# A helical minibinder on a Rathayibacter Rv3235 family protein

The starting design was a 74-residue minibinder that laid its third and fourth helices against the largely hydrophobic strands of an Rv3235 family protein from an unclassified Rathayibacter. All structures and effects described here came from computational prediction, not from measurement.

Target: MITDEVYHHLQKRVVPAARARSLRKRTAQRVPFTVGRVIVTEPRDGVVEGVVLVHHRARSRAVAIRLEGTDARWRATAINVL

Starting binder: MSDAEIRDRLRRLFEENGIDADEYIDRIMASRDPRERLVSVIEGAALLVANTEDLSPEEDAELARRFANIAFSQ

The two are predicted to dock like this:
């Protein structure tokens, strides 16, 4: 007999992210979205920043990335989804 | 990290999220200028966020962060 505790523990092992990805594959390979103009700035030498608005259904989000470095090596030092 | 490894990791990340994004990966890998590459990368991150709407904002931010770190690894 499986106890209620063991049963609930096994159910908690269902990974929500894996379920969500499985459902997405079944419904659409690419979900329609509208991307605003990507705005890129170079506020100073060795710093590049980019931002874009993403309109998906009735919701808008911003994706922002900041790069720092030189021509040979660039790294993302800030990544925000608002 | 080699271009081939970067491309493979980017594809795996998109596939884990149920997204076929070979076109965006191709644009990222073709971009040698950091500003050009940033445009391609931020567009790819937008694709990820748009297709993971059932994730929390924090989960989306982490996913976008993983993506960008792979794309700029060297």

Along helix 3, binder Pro34 rested on target Trp74, while binder Leu38 and Ile42 covered a patch including target Gly50 and Ile65. From helix 4, binder Arg65 and Ala68 met target Ile79, and binder Phe72 met target Leu67. Each candidate carried one or two swaps in the binder and was compared with the incumbent, the best design up to that point.

## Helix 3 and the target's Trp74

The first candidate combined p.Pro34Asp with p.Leu47Glu, and its predicted affinity was far lower. Binder Pro34 had lain against target Trp74, and binder Leu47 had grazed target Phe33. With acids facing both aromatic rings, no reliable binding arrangement emerged, although the two effects could not be separated.

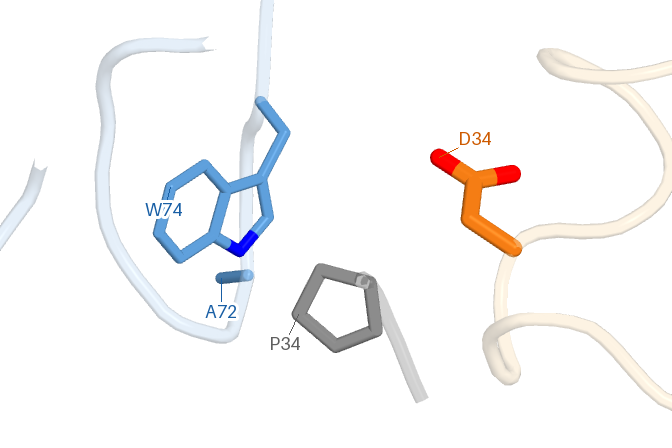
The p.Pro34Asp variant laid onto the earlier pose near target Ala72 and Trp74, with the old side chain gray, the new one orange and target residues blue. In every panel, a dashed line is a polar contact in that particular model; the discussion ignores those that don't recur across predictions.

Pairing p.Pro34Gly with p.Leu47Ser was computed to be strongly unfavorable. The complex again could not be placed with confidence. Neither new residue was charged, so the loss of nonpolar surface offered an explanation common to both pairs.

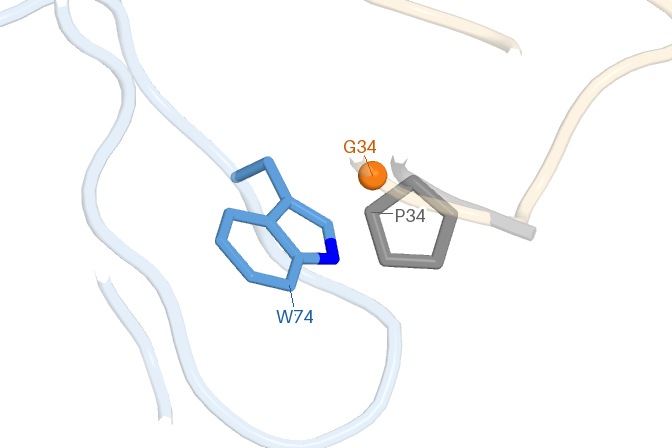
The p.Pro34Gly swap beside target Trp74.

On its own, p.Pro34Ala was predicted to weaken binding greatly, and it left the pose uncertain. Proline can stack against a tryptophan ring and also restrains the backbone near the start of a helix. Alanine's methyl group probably could not supply either function.

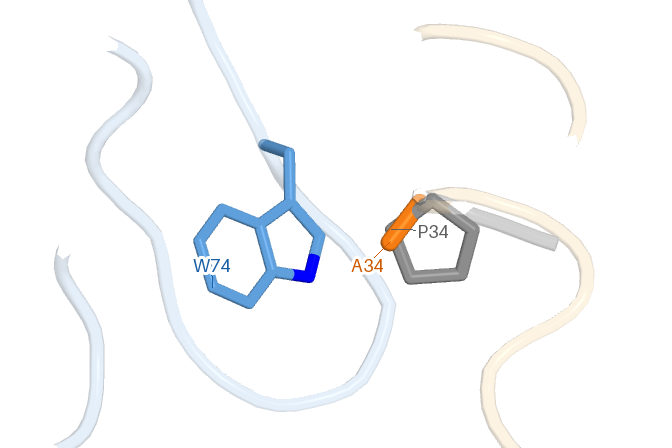
The p.Pro34Ala swap beside target Trp74.

## The periphery and the patch around Arg61

With p.Asn17Met and p.Asp54Asn, predicted affinity was essentially unchanged, and the starting design remained the incumbent. Both original residues had brushed target Arg24, and binder Asn17 also target Arg21. Neither replacement held a steady contact, which suggested that these glancing encounters contributed little.

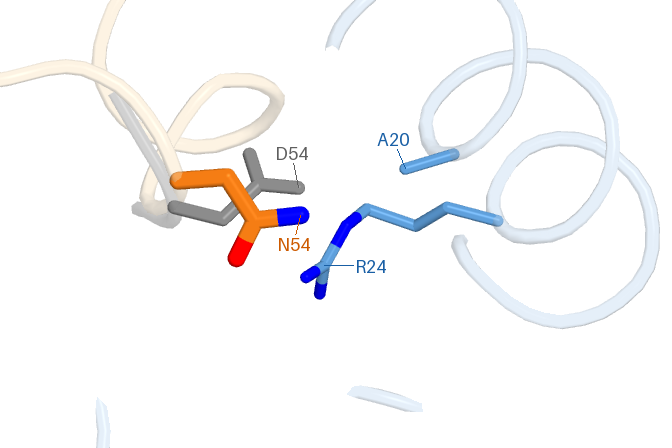
The p.Asp54Asn swap near target Ala20 and Arg24.

The combination of p.Val49Gln and p.Asp60Gly was predicted to weaken binding. Binder Val49 had packed against target Arg61 and Val81, whereas glutamine only skimmed that surface in a shifted pose. Glycine gave up the salt bridge from binder Asp60 to target Arg61. Either loss could have been responsible.

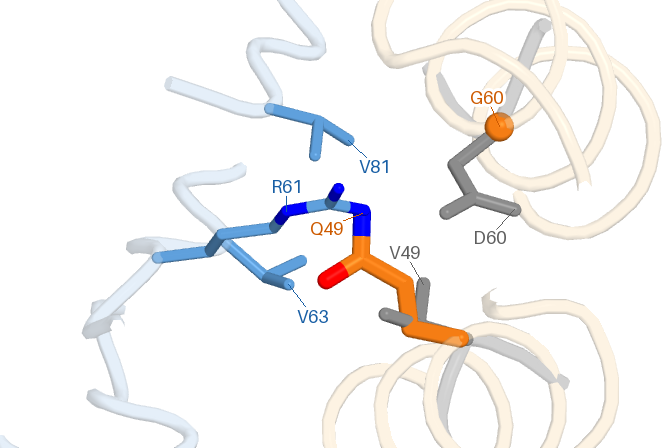
The p.Val49Gln and p.Asp60Gly swaps near target Arg61, Val63 and Val81, with the old binder laid onto the new pose.

Introducing p.Arg35Tyr with p.Val49Tyr was computed to be unfavorable. Binder Arg35 had formed a salt bridge with target Glu42, and binder Val49 had fitted beside target Val81. A tyrosine may have been too bulky for the valine's place, but with two swaps and no dependable pose, this remained conjecture.

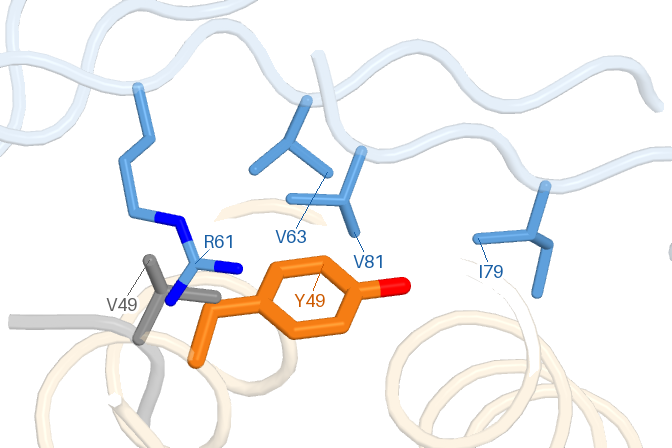
The p.Val49Tyr swap near target Arg61, Val63, Ile79 and Val81.

The single swap p.Asn17Asp was computed to be neutral. Although aspartate might have attracted target Arg21 or Arg24, it made no lasting contact. The pose moved and binder Glu53 lost a hydrogen bond to target His56, with no evident cost.

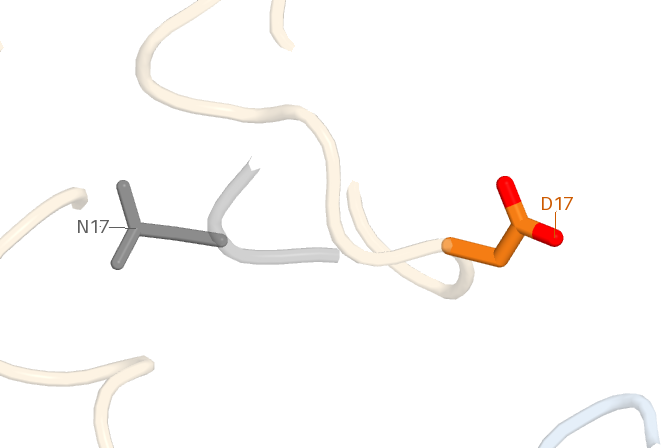
The p.Asn17Asp swap, with the old binder laid onto the new pose and no target residue close enough to draw.

## The starts of helices 3 and 4

With p.Pro34Phe, predicted affinity was far lower. In principle phenylalanine could have stacked on target Trp74 as the proline had, yet no trustworthy pose resulted. Since both smaller and larger replacements had fared poorly, proline's particular shape or backbone restraint seemed to matter more than hydrophobicity alone.

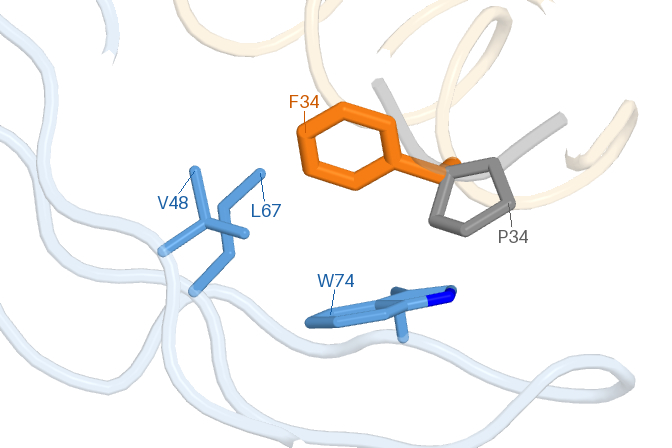
The p.Pro34Phe swap near target Val48, Leu67 and Trp74.

The swap p.Pro57Leu was predicted to strengthen binding greatly, and this candidate became the incumbent. Binder Pro57 had only grazed target Arg59 and Arg61. Leucine reached target Val81 and Leu82 and lay against Arg61, whose long aliphatic stem can pack much like a nonpolar side chain. As the pose adjusted, binder residues 53 and 55 gained backbone hydrogen bonds to target Arg59. Filling this underused patch probably helped to seat the neighboring loop.

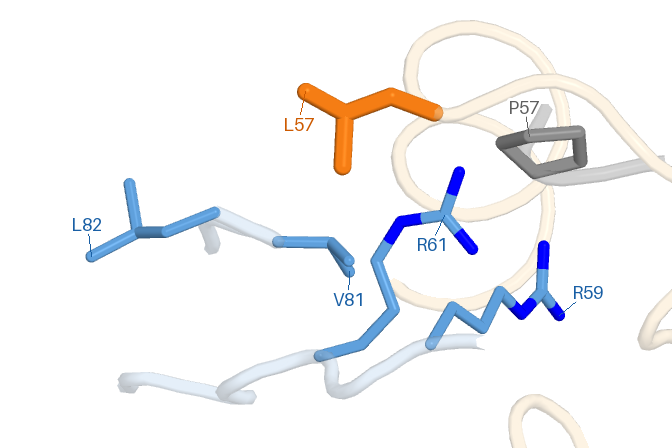
The p.Pro57Leu swap among target Arg59, Arg61, Val81 and Leu82.

In that background, p.Leu57Glu with p.Glu59Leu gave lower predicted affinity. Glutamate at binder position 57 retained only a faint touch on target Leu82, and backbone hydrogen bonds to target His56 and Arg59 disappeared. Binder residue 59, previously without a steady partner, now met target Val6, but this apparently did not compensate.

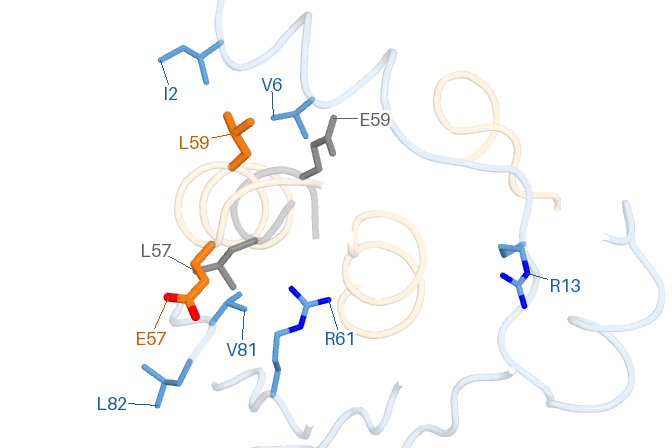
The p.Leu57Glu and p.Glu59Leu swaps near target Val6, Arg61, Val81 and Leu82.

## The surface around Phe33

The swap p.Ala50Gly was computed to be favorable and was carried forward with binder Leu57. It gave up alanine's contact with target Phe33 but preserved the backbone hydrogen bond to target His56. In the new pose, binder Ala46 reached target Val35, binder Val49 moved from target Arg61 to Val54, and the backbone hydrogen bond of binder Leu55 switched from target Arg59 to Arg61. Glycine usually destabilizes a helix, but removing the methyl group may have let this helix end settle more snugly.

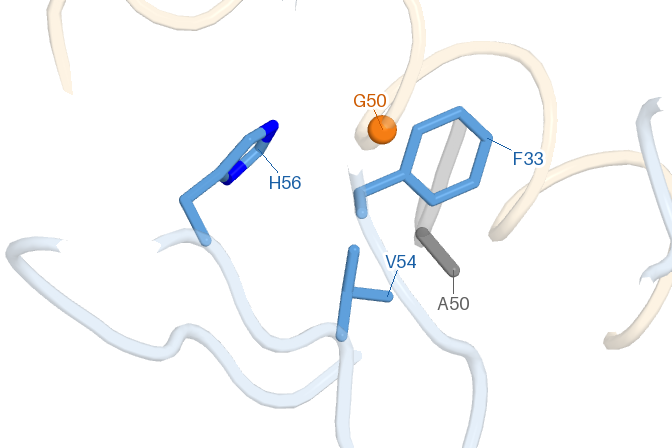
The p.Ala50Gly swap near target Phe33, Val54 and His56.

Tested alone, p.Leu47Ser was predicted to weaken binding. In the incumbent, binder Leu47 packed against target Val14 and Phe33, whereas serine scarcely reached Phe33. A small polar group presumably left this hydrophobic surface poorly covered.

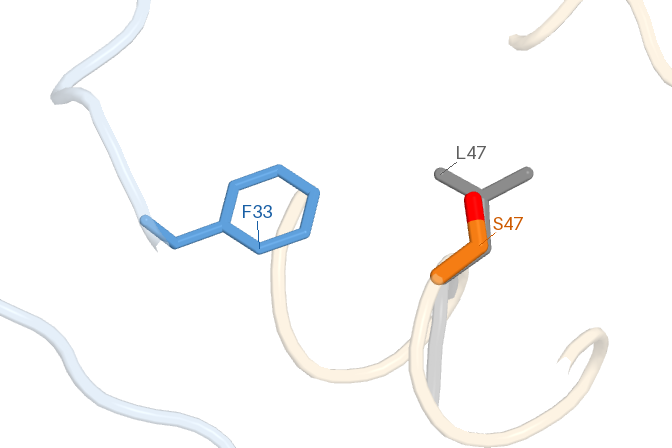
The p.Leu47Ser swap beside target Phe33, with the old binder laid onto the new pose.

## The strand face and its rim

Together, p.Pro34Ala and p.Asp60Gln were computed to be highly unfavorable, and no credible pose was obtained. Binder Asp60 had paired with target Arg61 and touched Val81, and glutamine lacked its charge. However, the alanine swap at the Trp74 contact had already produced a similar result alone, so little could be inferred about position 60.

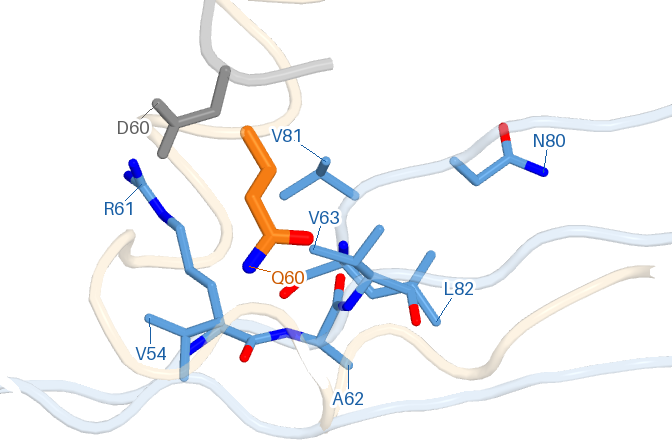
The p.Asp60Gln swap near target Arg61, Val63 and Val81, with the variant laid onto the earlier pose.

The candidate bearing p.Ala68Glu and p.Phe72Leu had much lower predicted affinity. Binder Phe72 had spanned target Ile65, Leu67 and Ala76, but leucine reached only Ala76. Binder residue 68 still met target Ile79, now placing a charge beside a hydrophobic group. Lost aromatic coverage and the cost of desolvating an acid were both plausible causes.

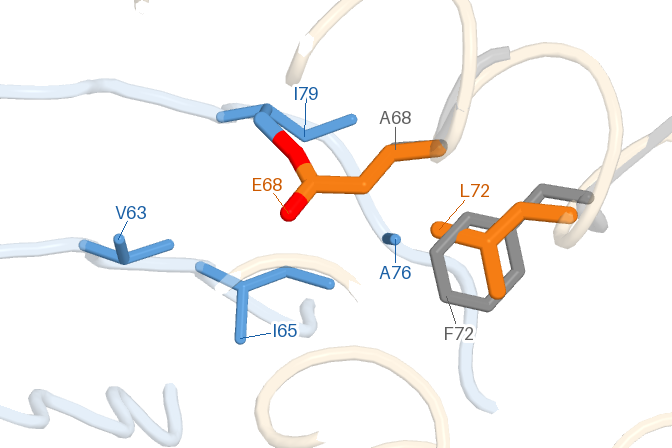
The p.Ala68Glu and p.Phe72Leu swaps near target Ile65, Ala76 and Ile79, with the old binder laid onto the new pose.

The swap p.Leu38Ile was predicted to weaken binding. Isoleucine kept leucine's contacts with target Val40, Ile65 and Leu67 and added Val48 and Glu49, so local contacts did not explain the result. Its branching next to the backbone may have displaced the helix, since the pose shifted and binder Arg65 lost its hydrogen bond to target Asn80.

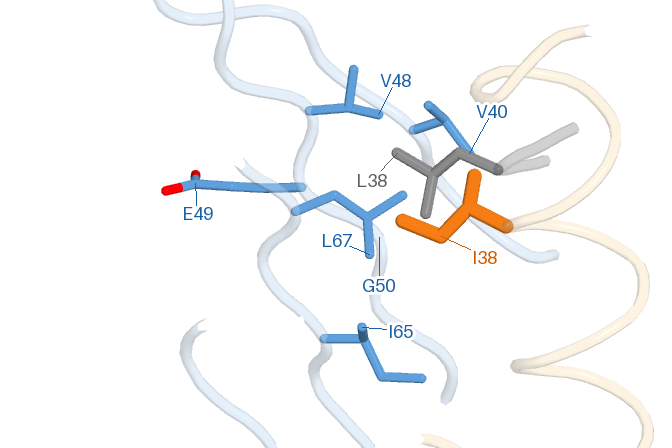
The p.Leu38Ile swap among target Val40, Val48, Ile65 and Leu67.

With p.Arg35Ser, predicted affinity stayed about level. In the incumbent, binder Arg35 lay against target Val48 and Trp74, while serine barely reached Val40 and Val48. Binder Leu38 picked up target Val48, Glu49 and Gly50, perhaps offsetting the loss.

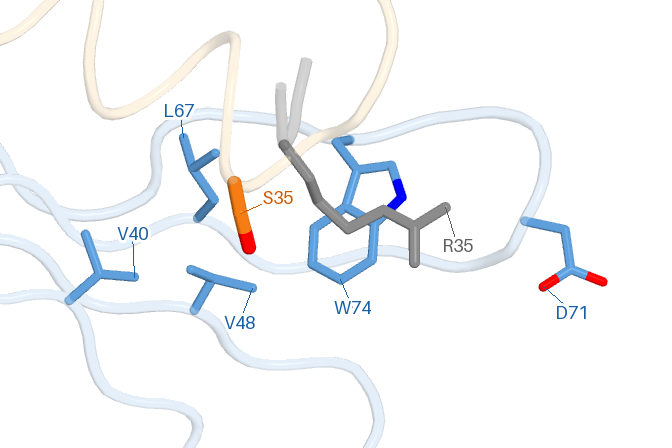
The p.Arg35Ser swap near target Val40, Val48 and Trp74.

The swap p.Arg35Leu was predicted to leave binding much the same, so the incumbent kept its arginine. Leucine held the contact with target Val48 but not Trp74. The similar outcomes for charged, small polar and aliphatic residues suggested a tolerant rim position.

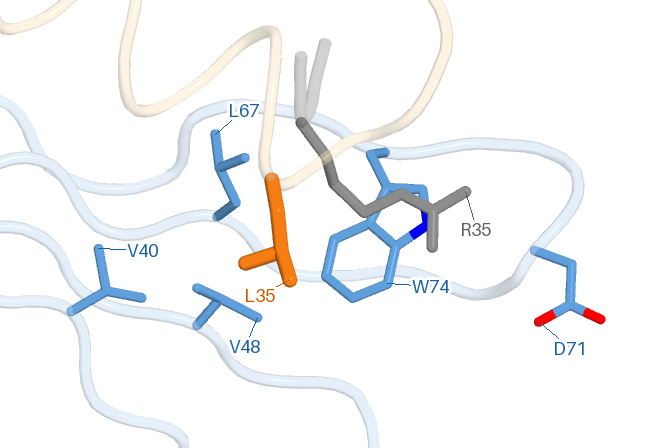
The p.Arg35Leu swap near target Val40, Val48 and Trp74.

## The connecting loop and the middle of helix 3

Combining p.Glu53Lys with p.Leu57Phe lowered predicted affinity. Lysine preserved the glutamate's packing on target Val31 and His56 and its backbone hydrogen bond to Arg59, but brought positive charge to an arginine-rich loop. Phenylalanine kept target Arg61 and Leu82 while losing Val81. Repulsion, a poorer fit or both may have contributed.

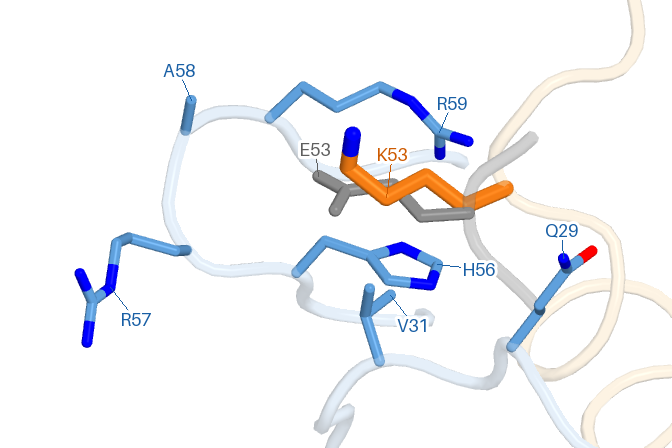
The p.Glu53Lys swap near target Val31, His56, Arg57 and Arg59.

The pair p.Ile42Leu and p.Glu53Asp was predicted to strengthen binding, giving a new incumbent. Binder Leu42 met the same target residues as isoleucine, including Val38, Val52, Val63 and Ile65, and binder Asp53 retained the glutamate's partners. Elsewhere, binder Arg35 traded target Trp74 for a salt bridge with Glu42, and binder Leu38 gained target Glu49 and Gly50. A subtle improvement in fit was plausible, but neither swap could be credited alone.

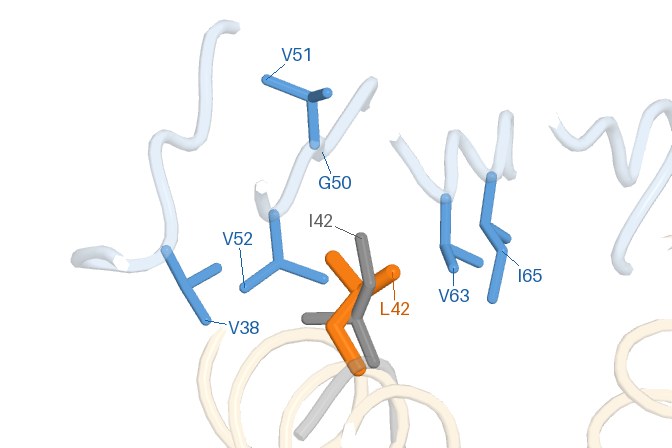
The p.Ile42Leu swap among target Val38, Val52, Val63 and Ile65, with the old binder laid onto the new pose.

## The assembled interface

This last candidate was the best overall. It carried p.Ile42Leu, p.Ala50Gly, p.Glu53Asp and p.Pro57Leu, with a confidently modelled interface and far higher predicted affinity than the start.

Final binder: MSDAEIRDRLRRLFEENGIDADEYIDRIMASRDPRERLVSVLEGAALLVGNTDDLSLEEDAELARRFANIAFSQ

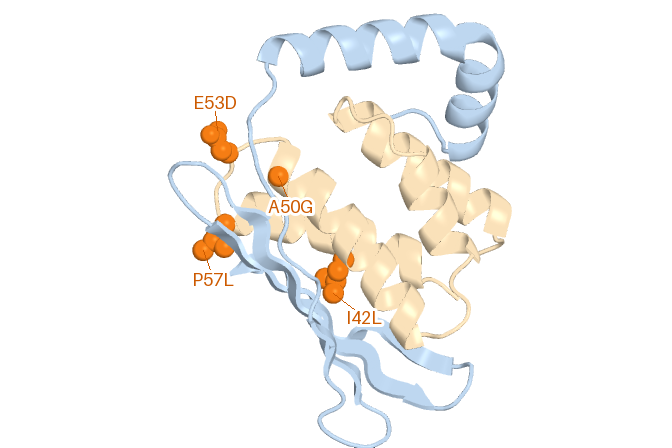
The final complex, with the target pale blue, the binder pale orange and side chains that differ from the start shown as orange spheres.

The predictions favored a binder that covered the target's strands with closely fitting nonpolar side chains. The clearest preferences were for binder Pro34 against target Trp74 and binder Leu57 against target Arg61, Val81 and Leu82. Single swaps also supported leucine at binder positions 38 and 47 and glycine at 50. Paired swaps gave weaker support for binder Leu42, Val49, Ala68 and Phe72, and for acids at 53 and 60 facing the target's arginines. Binder positions 17, 35 and 54 appeared more permissive.

The predictions argued against replacing binder Pro34, putting polar groups on the hydrophobic patches, or, less certainly, bringing positive charge to the target's arginine-rich loop. They also cautioned against treating leucine and isoleucine as interchangeable, or assuming that a side chain with more neighbors would give higher predicted affinity.